The target is a NIPSNAP domain-containing protein from Aquiluna, possibly a single domain of it.

Target sequence: MRTFQLRRYDIAEGKMPEFTAWLDQTLIPVRKQFGFQIEFRLIETKANRFIWCVSLPGDEAEFLKVQDAYAASAERAAAFESFPECIESSEIGFVEALDLSK

Starting antibody Fv, each chain numbered sequentially: VH: EVQLVESGGGLVQPGGSLRLSCAASGFTLSDYAMHWVRQAPGKGLEWVASITRRGRKTYYADSVKGRFTISADTSKNTAYLQMNSLRAEDTAVYYCARDKYVGLFFGPPAYWGQGTLVTVSS VL: DIQMTQSPSSLSASVGDRVTITCRASQSNYLSLAWYQQKPGKAPKLLIYSAILLQSGVPSRFSGSRSGTDFTLTISSLQPEDFATYYCQQSSNTQLTFGQGTKVEIK

Computed backbone of the complex, before any changes:
Amino acid sequence: MRTFQLRRYDIAEGKMPEFTAWLDQTLIPVRKQFGFQIEFRLIETKANRFIWCVSLPGDEAEFLKVQDAYAASAERAAAFESFPECIESSEIGFVEALDLSK
Amino acid sequence: EVQLVESGGGLVQPGGSLRLSCAASGFTLSDYAMHWVRQAPGKGLEWVASITRRGRKTYYADSVKGRFTISADTSKNTAYLQMNSLRAEDTAVYYCARDKYVGLFFGPPAYWGQGTLVTVSS
Amino acid sequence: DIQMTQSPSSLSASVGDRVTITCRASQSNYLSLAWYQQKPGKAPKLLIYSAILLQSGVPSRFSGSRSGTDFTLTISSLQPEDFATYYCQQSSNTQLTFGQGTKVEIK
Repeated sequence: MRTFQLRRYDIAEGKMPEFTAWLDQTLIPVRKQFGFQIEFRLIETKANRFIWCVSLPGDEAEFLKVQDAYAASAERAAAFESFPECIESSEIGFVEALDLSK
Repeated sequence: EVQLVESGGGLVQPGGSLRLSCAASGFTLSDYAMHWVRQAPGKGLEWVASITRRGRKTYYADSVKGRFTISADTSKNTAYLQMNSLRAEDTAVYYCARDKYVGLFFGPPAYWGQGTLVTVSS
Repeated sequence: DIQMTQSPSSLSASVGDRVTITCRASQSNYLSLAWYQQKPGKAPKLLIYSAILLQSGVPSRFSGSRSGTDFTLTISSLQPEDFATYYCQQSSNTQLTFGQGTKVEIK
């Protein structure tokens, strides 16, 4: 069993390249250290919106415990020192993955 | 050790102004969202204002919008609430609070000062 | 905007009782929902965050749960020091919202 969390961000105009570079080079490595799997990352170009999904093994309570350790970590705090300050709004929630293929 | 110390409360006449300060220690204030929450005597908690990481955005409750301004001074590691056009219903203990995590947007206010009393009375 | 209805507004219970306080939100956001305890003359104290996670230093008799947009704080065996007012709290991108509070009085 895996728990999935969908994350949707409105990105400041002109900042998508900086955001994706920071995410890929700096933040995603930290998430992987905590066991997160990155399911997908998408840019909705006309809306300047970044959409991505992360997952962990186990149920929602287990997910929240690992996310708490990640959120409190010195590694995450250090990653945010170079954050380009570009997220205008966010919408984050747990989602259910449907089996679309094999 | 994370600490928040509010100051600047007191007695003020209706229509007057006060500036509240929230001095932070043990963390870099600009890395976190900061909040002002008030509590009128015998009443519940009421959110007043918030400032996001690096001061990028500010938000206000409808009851104070246009009269109150939240700000932060990174060099002093201090957040402020400028309160203008004060009314009797603004009488409350004012708390500052910091989010639990280094944050992009609002999480739970996890660290609270002890509050400063503002009394608006003729 | 988030709207929250907290119930009951007050309750009386004996030491050792199981106490349940509910908060209904207009939308669900596990990452922002929290429970606070406040004693007279003191600042609020965070008990539960992310709906279900226990803050460090909070006794294990406190727990949180969620069913849809209904959130519950439970005290499994009420102690004399649990006499206080309890608030739920949720955040959006633009505001914080507190429930109206539940005053717990020891019978």

All structures and binding effects described here are computed predictions, not measurements.

Carrying H:p.Arg53Tyr, H:p.Leu104Ile and L:p.Tyr49Asn, the binder is predicted to attach less firmly than the starting design, which stays the parent. (H: and L: mark the heavy and light chains; unprefixed residues are the target's.) In CDR-H2, H:Tyr53 reaches Phe80 and Glu81 but cannot replace arginine's salt bridge to Glu85. Framework L:Asn49 still hydrogen-bonds to Asp68, without the ring's packing. H:Ile104 keeps leucine's partners, so the other two are likelier culprits.

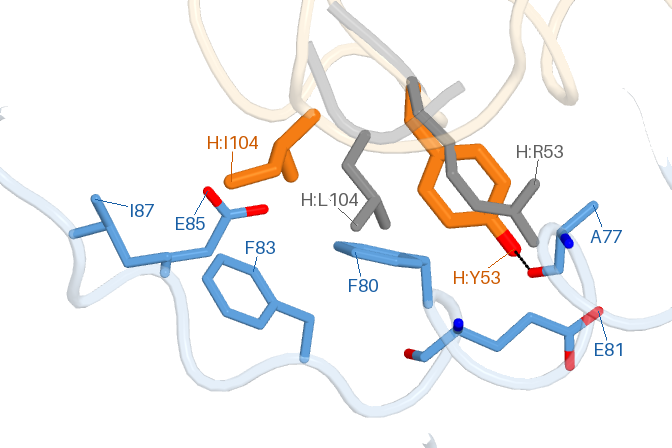
H:p.Arg53Tyr and H:p.Leu104Ile near Phe80, Phe83 and Glu85, with the old binder laid onto the new pose, old side chains gray, new ones orange and target residues blue. Only one of the repeated predictions is pictured each time, with dashes for its possible hydrogen bonds; the description keeps to bonds found in a majority of the models.

Given H:p.Val102Gln, L:p.Ser50Ile and L:p.Asn93His, predicted binding drops sharply. H:Gln102 and L:Ile50 preserve the old contacts, but in CDR-L3, L:His93 leaves Ser89 and Ser90 for Ile87 and Glu88. H:Arg53 also loses Phe80, and H:Lys57 its salt bridge to Glu88, suggesting a disturbance across several loops.

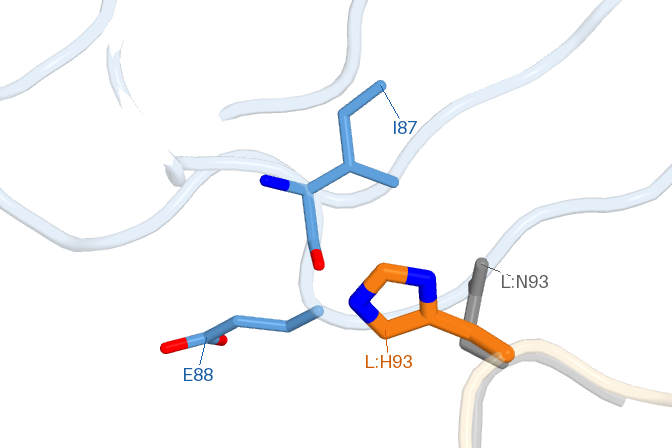
L:p.Asn93His beside Ile87 and Glu88, with the old binder laid onto the new pose.

Together, H:p.Lys57Tyr and L:p.Tyr30Lys stabilize the modelled complex, giving a new parent. H:Tyr57 lies against Glu88 in place of lysine's salt bridge and hydrogen bond, while H:Tyr59 picks up that residue's backbone. In CDR-L1, L:Lys30 gives up tyrosine's contacts with Glu60 and Phe94. Ring packing may serve Glu88 as well as charge does, though the contacts hardly explain the gain.

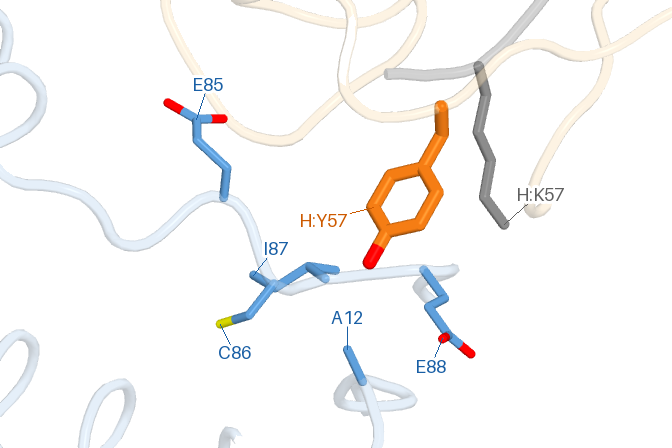
H:p.Lys57Tyr beside Ile87 and Glu88.

The binder with H:p.Leu104Pro and L:p.Lys30Asp is a stronger predicted hit than the parent, and replaces it. In CDR-H3, H:Pro104 lets go of Ile87 but keeps Phe80 and Phe83, and H:Val102 gains Ala77. L:Asp30, like the lysine, only grazes the target. Proline restricts the backbone, so it may hold the loop ready for the two phenylalanines.

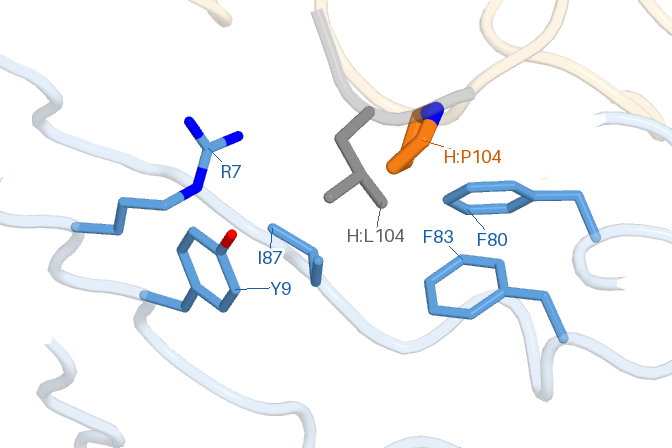
H:p.Leu104Pro with Phe80, Phe83 and Ile87.

The computed affinity conferred by H:p.Lys100Gly and L:p.Leu53Asp trails the parent's by far. In CDR-L2, a leucine resting on helical Leu64 and Asp68 becomes a carboxylate close to Asp68, while the lysine near that same acid disappears. H:Tyr101 loses Asp68, Ala71 and Ala72. Charge repulsion and a looser CDR-H3 plausibly compound each other.

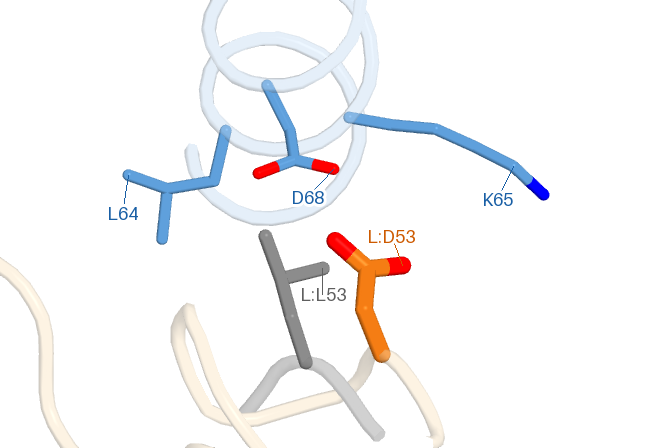
L:p.Leu53Asp near Leu64, Lys65 and Asp68.

From what the model says, H:p.Arg53Val with H:p.Phe105Arg likely diminishes binding greatly. Valine is too short and apolar to reproduce arginine's hold on Phe80 and Glu85. H:Phe105 spans Tyr9, Ile87, Ser90 and Ile92, a largely hydrophobic strand surface, and its charged replacement retains only Ile92.

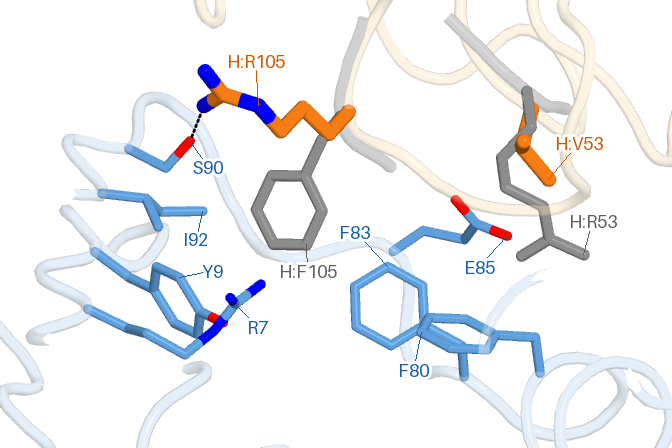
H:p.Phe105Arg and H:p.Arg53Val with Tyr9, Phe80, Glu85 and Ile92.

With H:p.Arg53Ile, H:p.Tyr59Glu and L:p.Asn93Arg, the binder is expected to attach far less firmly. Neither H:Ile53 nor H:Glu59 makes lasting contact, and L:Arg93 keeps Ser89 but forfeits the hydrogen bonds to the backbones of Glu88 and Ser90. A new salt bridge from H:Arg56 to Glu85 evidently cannot compensate.

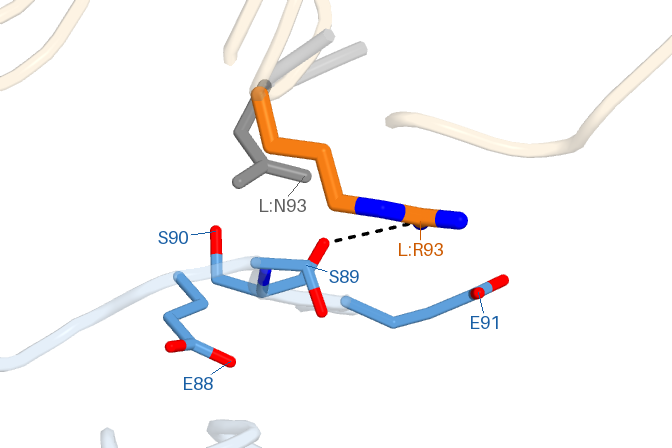
L:p.Asn93Arg beside Glu88, Ser89 and Ser90.

Modelled binding, given H:p.Gly103Leu and L:p.Leu53Asn, falls steeply. L:Asn53 merely brushes Leu64 and Asp68, so even an uncharged polar residue seems a poor substitute for leucine. H:Leu103 gains nothing, and its neighbors H:Val102 and H:Phe105 lose Ala77 and Tyr9, perhaps because the loop needs glycine's conformational freedom.

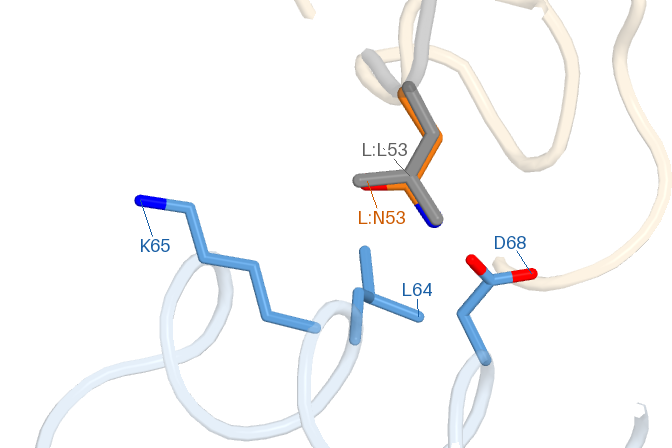
L:p.Leu53Asn near Leu64 and Asp68.

The computed outcome of H:p.Pro104Tyr and L:p.Ile52Phe is a less stable complex. H:Tyr104 adds Ile87 to the phenylalanine pair, while L:Phe52 keeps Leu64 but loses Ala61. The cost may be proline's rigidity or isoleucine's fit against the helix.

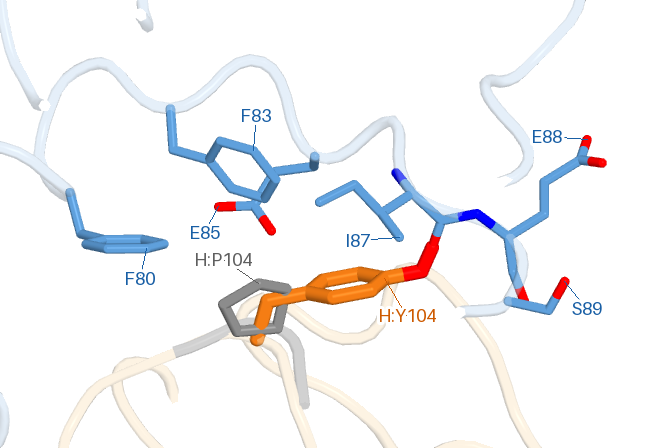
H:p.Pro104Tyr with Phe80, Phe83 and Ile87.

The binder with H:p.Pro104Lys and L:p.Asn93Arg is a weaker predicted hit than the parent. H:Lys104 abandons Phe80 and Phe83, and H:Phe105 slips off Tyr9 and Ile92. L:Arg93 forms salt bridges with Asp10 and Glu91, but approaches the like-charged Arg49 and again loses the backbone hydrogen bonds. The ion pairs apparently do not repay these losses.

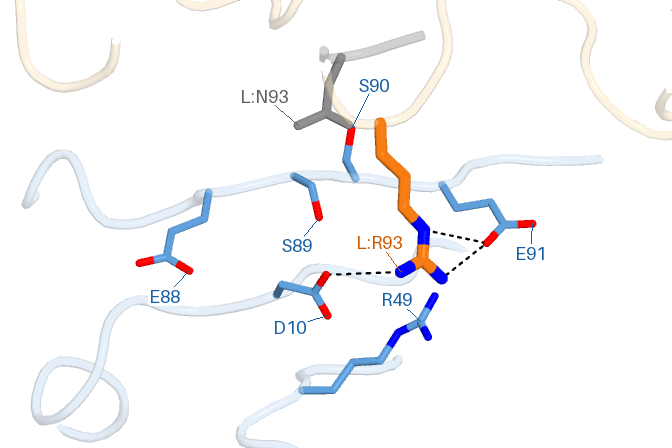
L:p.Asn93Arg among Asp10, Arg49, Ser89 and Glu91.

The predicted affinity with H:p.Tyr59Phe and L:p.Leu31Lys roughly equals that of the parent, which is kept. Removing the hydroxyl ends the hydrogen bond to the Glu88 backbone, and L:Lys31 gives up leucine's contacts with Leu64 and Phe94. Neither interaction looks essential.

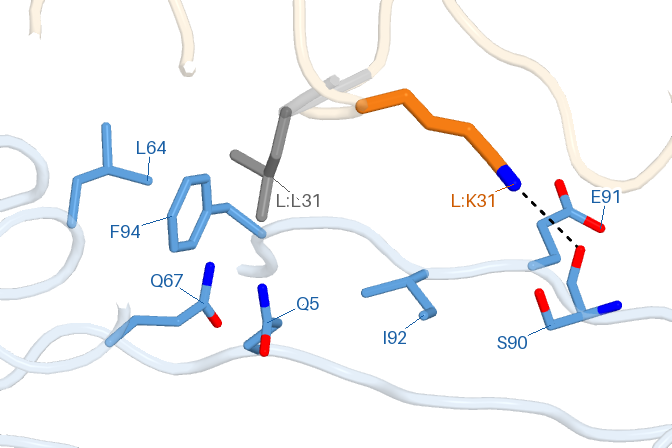
L:p.Leu31Lys near Leu64, Ile92 and Phe94.

According to the model, H:p.Tyr57Phe with L:p.Tyr49Ser likely weakens binding. H:Phe57 sits against Ile87 and Glu88 just as tyrosine does, whereas L:Ser49 no longer reaches Asp68. That makes the framework tyrosine the likelier loss, even though H:Lys100 now forms a salt bridge to that acid.

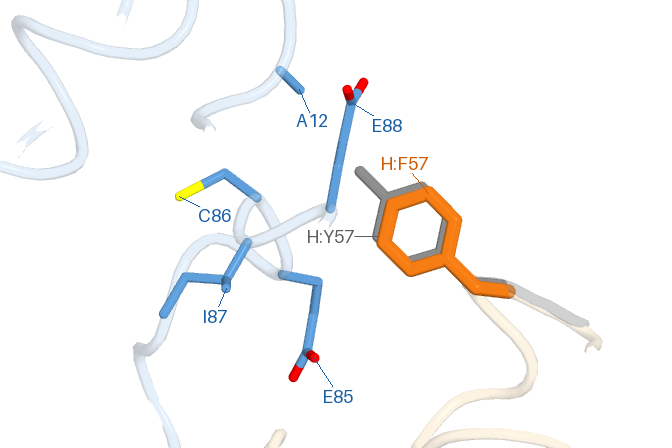
H:p.Tyr57Phe beside Ile87 and Glu88.

Carrying H:p.Val102Pro, L:p.Leu31Ser and L:p.Ser92Tyr, the binder is predicted to attach more firmly, and becomes the parent. H:Pro102 loses Ala77 but preserves the main-chain hydrogen bond to Arg76. L:Ser31 keeps Leu64 without Phe94, and L:Tyr92 only skims Glu91. Nearby, H:Tyr101 settles against Asp68 and L:Thr94 against Ser89, although L:Leu53 loses Leu64 and L:Asn93 loses Ser89. Further stiffening of CDR-H3 could explain the gain, but the contacts alone do not.

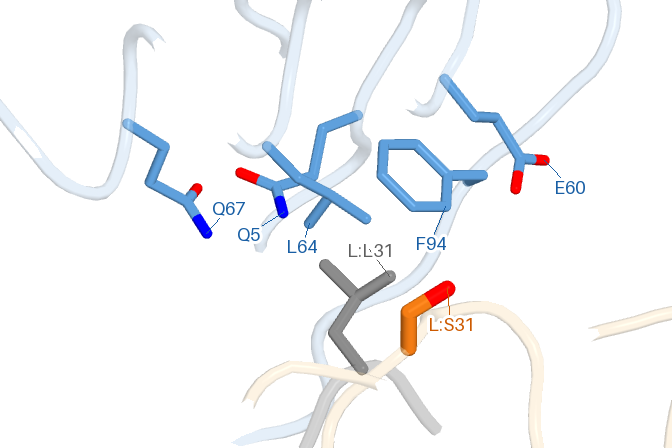
L:p.Leu31Ser near Glu60, Leu64 and Phe94.

Given H:p.Arg54His, H:p.Tyr57His and L:p.Asp30Glu, computed binding drops. The histidines trade packing for hydrogen bonds to Glu85 and Glu88, and Ile87 loses its contact with H:57. L:Glu30 engages Phe94, but L:Asn29 loses its main-chain pairing with that residue. The new polar contacts seem worth less than what they displace.

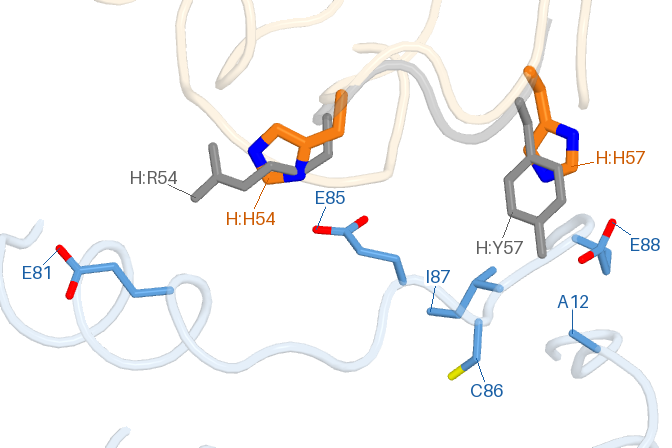
H:p.Tyr57His and H:p.Arg54His beside Glu85, Ile87 and Glu88.

Together, H:p.Gly107Leu, L:p.Asn93Ser and L:p.Thr94Tyr leave the modelled complex about as stable, and the parent stands. H:107 stays clear of the target, and L:Ser93 maintains the hydrogen bond to the Ser90 backbone. L:Tyr94 extends from Ser89 over Ile87 and Glu88, but H:Tyr57 loses Ile87, so the rings may simply be trading surface.

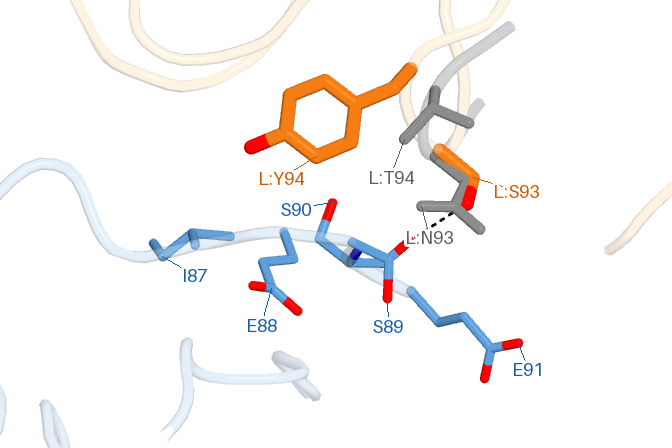
L:p.Thr94Tyr and L:p.Asn93Ser along Ile87 to Ser90.

The binder with H:p.Pro102Arg and L:p.Tyr49Trp is a weaker predicted hit than the parent. H:Arg102 keeps the main-chain bond to Arg76 and adds nothing. L:Trp49 covers Asp68 without hydrogen-bonding to it, and H:Tyr101 no longer lies against that residue. A looser loop or a poorer grip on Asp68 could be responsible.

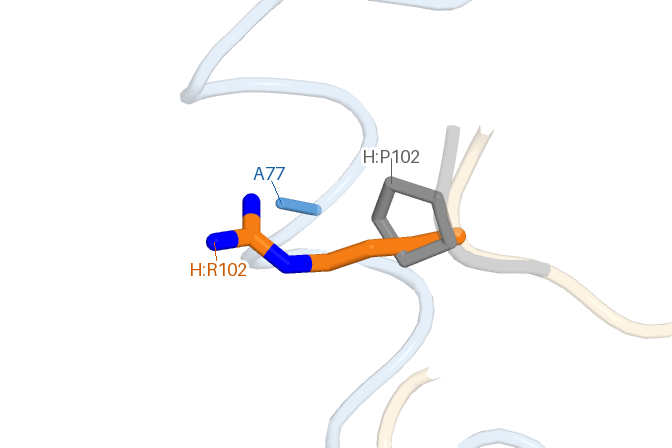
H:p.Pro102Arg near Ala77.

The expected affinity with H:p.Tyr59His, L:p.Tyr92Lys and L:p.Asn93His about matches the parent's, so none is adopted. H:His59 loses Glu88, and L:Lys92 remains peripheral. L:His93 contacts Glu88 through Ser90, hydrogen-bonding to both ends. Unlike in the second round, it stays with Ser90, so histidine itself seems tolerable here.

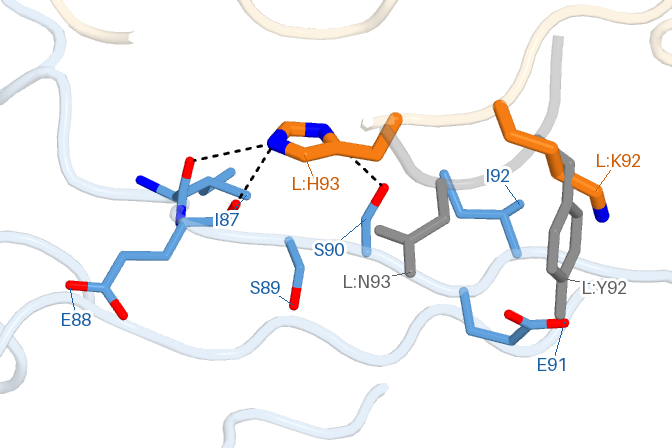
L:p.Asn93His and L:p.Tyr92Lys beside Glu88 to Glu91.

From what the model says, H:p.Pro104Met with L:p.Asp30Trp likely diminishes binding. Methionine adds Tyr9 and Ile87 to proline's partners, and L:Trp30 lies against Phe94. However, L:Asn29 loses its main-chain pairing with Phe94 and L:Ser31 loses Leu64. Extra bulk may displace CDR-L1, and methionine lacks proline's restraint.

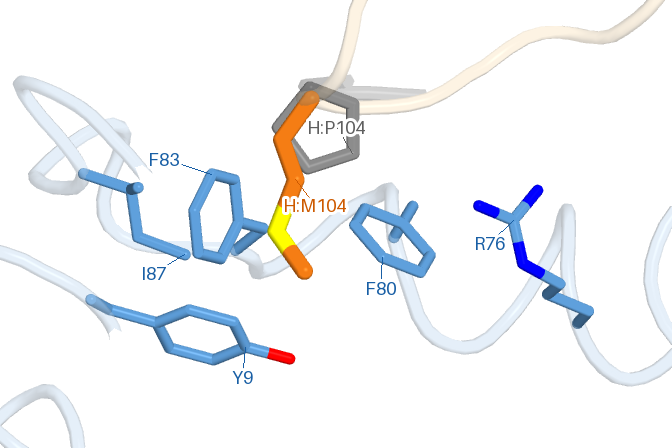
H:p.Pro104Met with Tyr9, Phe80, Phe83 and Ile87.

The best design is that of round thirteen, predicted to bind far better than the start through a confidently modelled interface. It carries H:p.Lys57Tyr, H:p.Val102Pro, H:p.Leu104Pro, L:p.Tyr30Asp, L:p.Leu31Ser and L:p.Ser92Tyr.

Final sequence: VH: EVQLVESGGGLVQPGGSLRLSCAASGFTLSDYAMHWVRQAPGKGLEWVASITRRGRYTYYADSVKGRFTISADTSKNTAYLQMNSLRAEDTAVYYCARDKYPGPFFGPPAYWGQGTLVTVSS VL: DIQMTQSPSSLSASVGDRVTITCRASQSNDSSLAWYQQKPGKAPKLLIYSAILLQSGVPSRFSGSRSGTDFTLTISSLQPEDFATYYCQQSYNTQLTFGQGTKVEIK

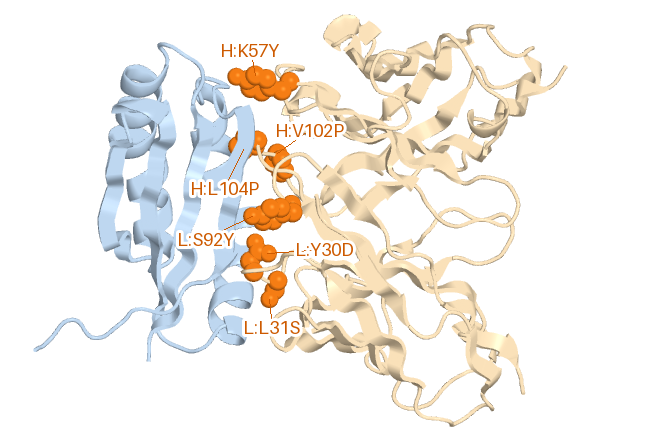
The whole final complex, target pale blue and binder pale orange, with side chains that differ from the start as orange spheres.

No mutation is tested alone, so individual preferences remain inferences. Around Phe80, Phe83 and Glu85, the predictions favor arginine at H:53, which combines packing, a backbone hydrogen bond and a salt bridge. They favor compact prolines at H:102 and H:104, glycine between them, and phenylalanine at H:105 over Tyr9, Ile87 and Ile92. On the helix bearing Asp68, they favor tyrosines at H:101 and L:49, which both pack and hydrogen-bond, with aliphatic residues at L:52 and L:53. Along Ile87 to Ser90, an aromatic ring suits H:57 and a neutral hydrogen-bonding residue suits L:93, while H:59, L:31 and L:92 look more forgiving.

The predictions argue against an acid beside Asp68, positive charges at H:104, H:105 or L:93, and side chains at L:30 that displace the pairing of L:Asn29 with Phe94. Added contacts or salt bridges are not in themselves a sign of better predicted binding.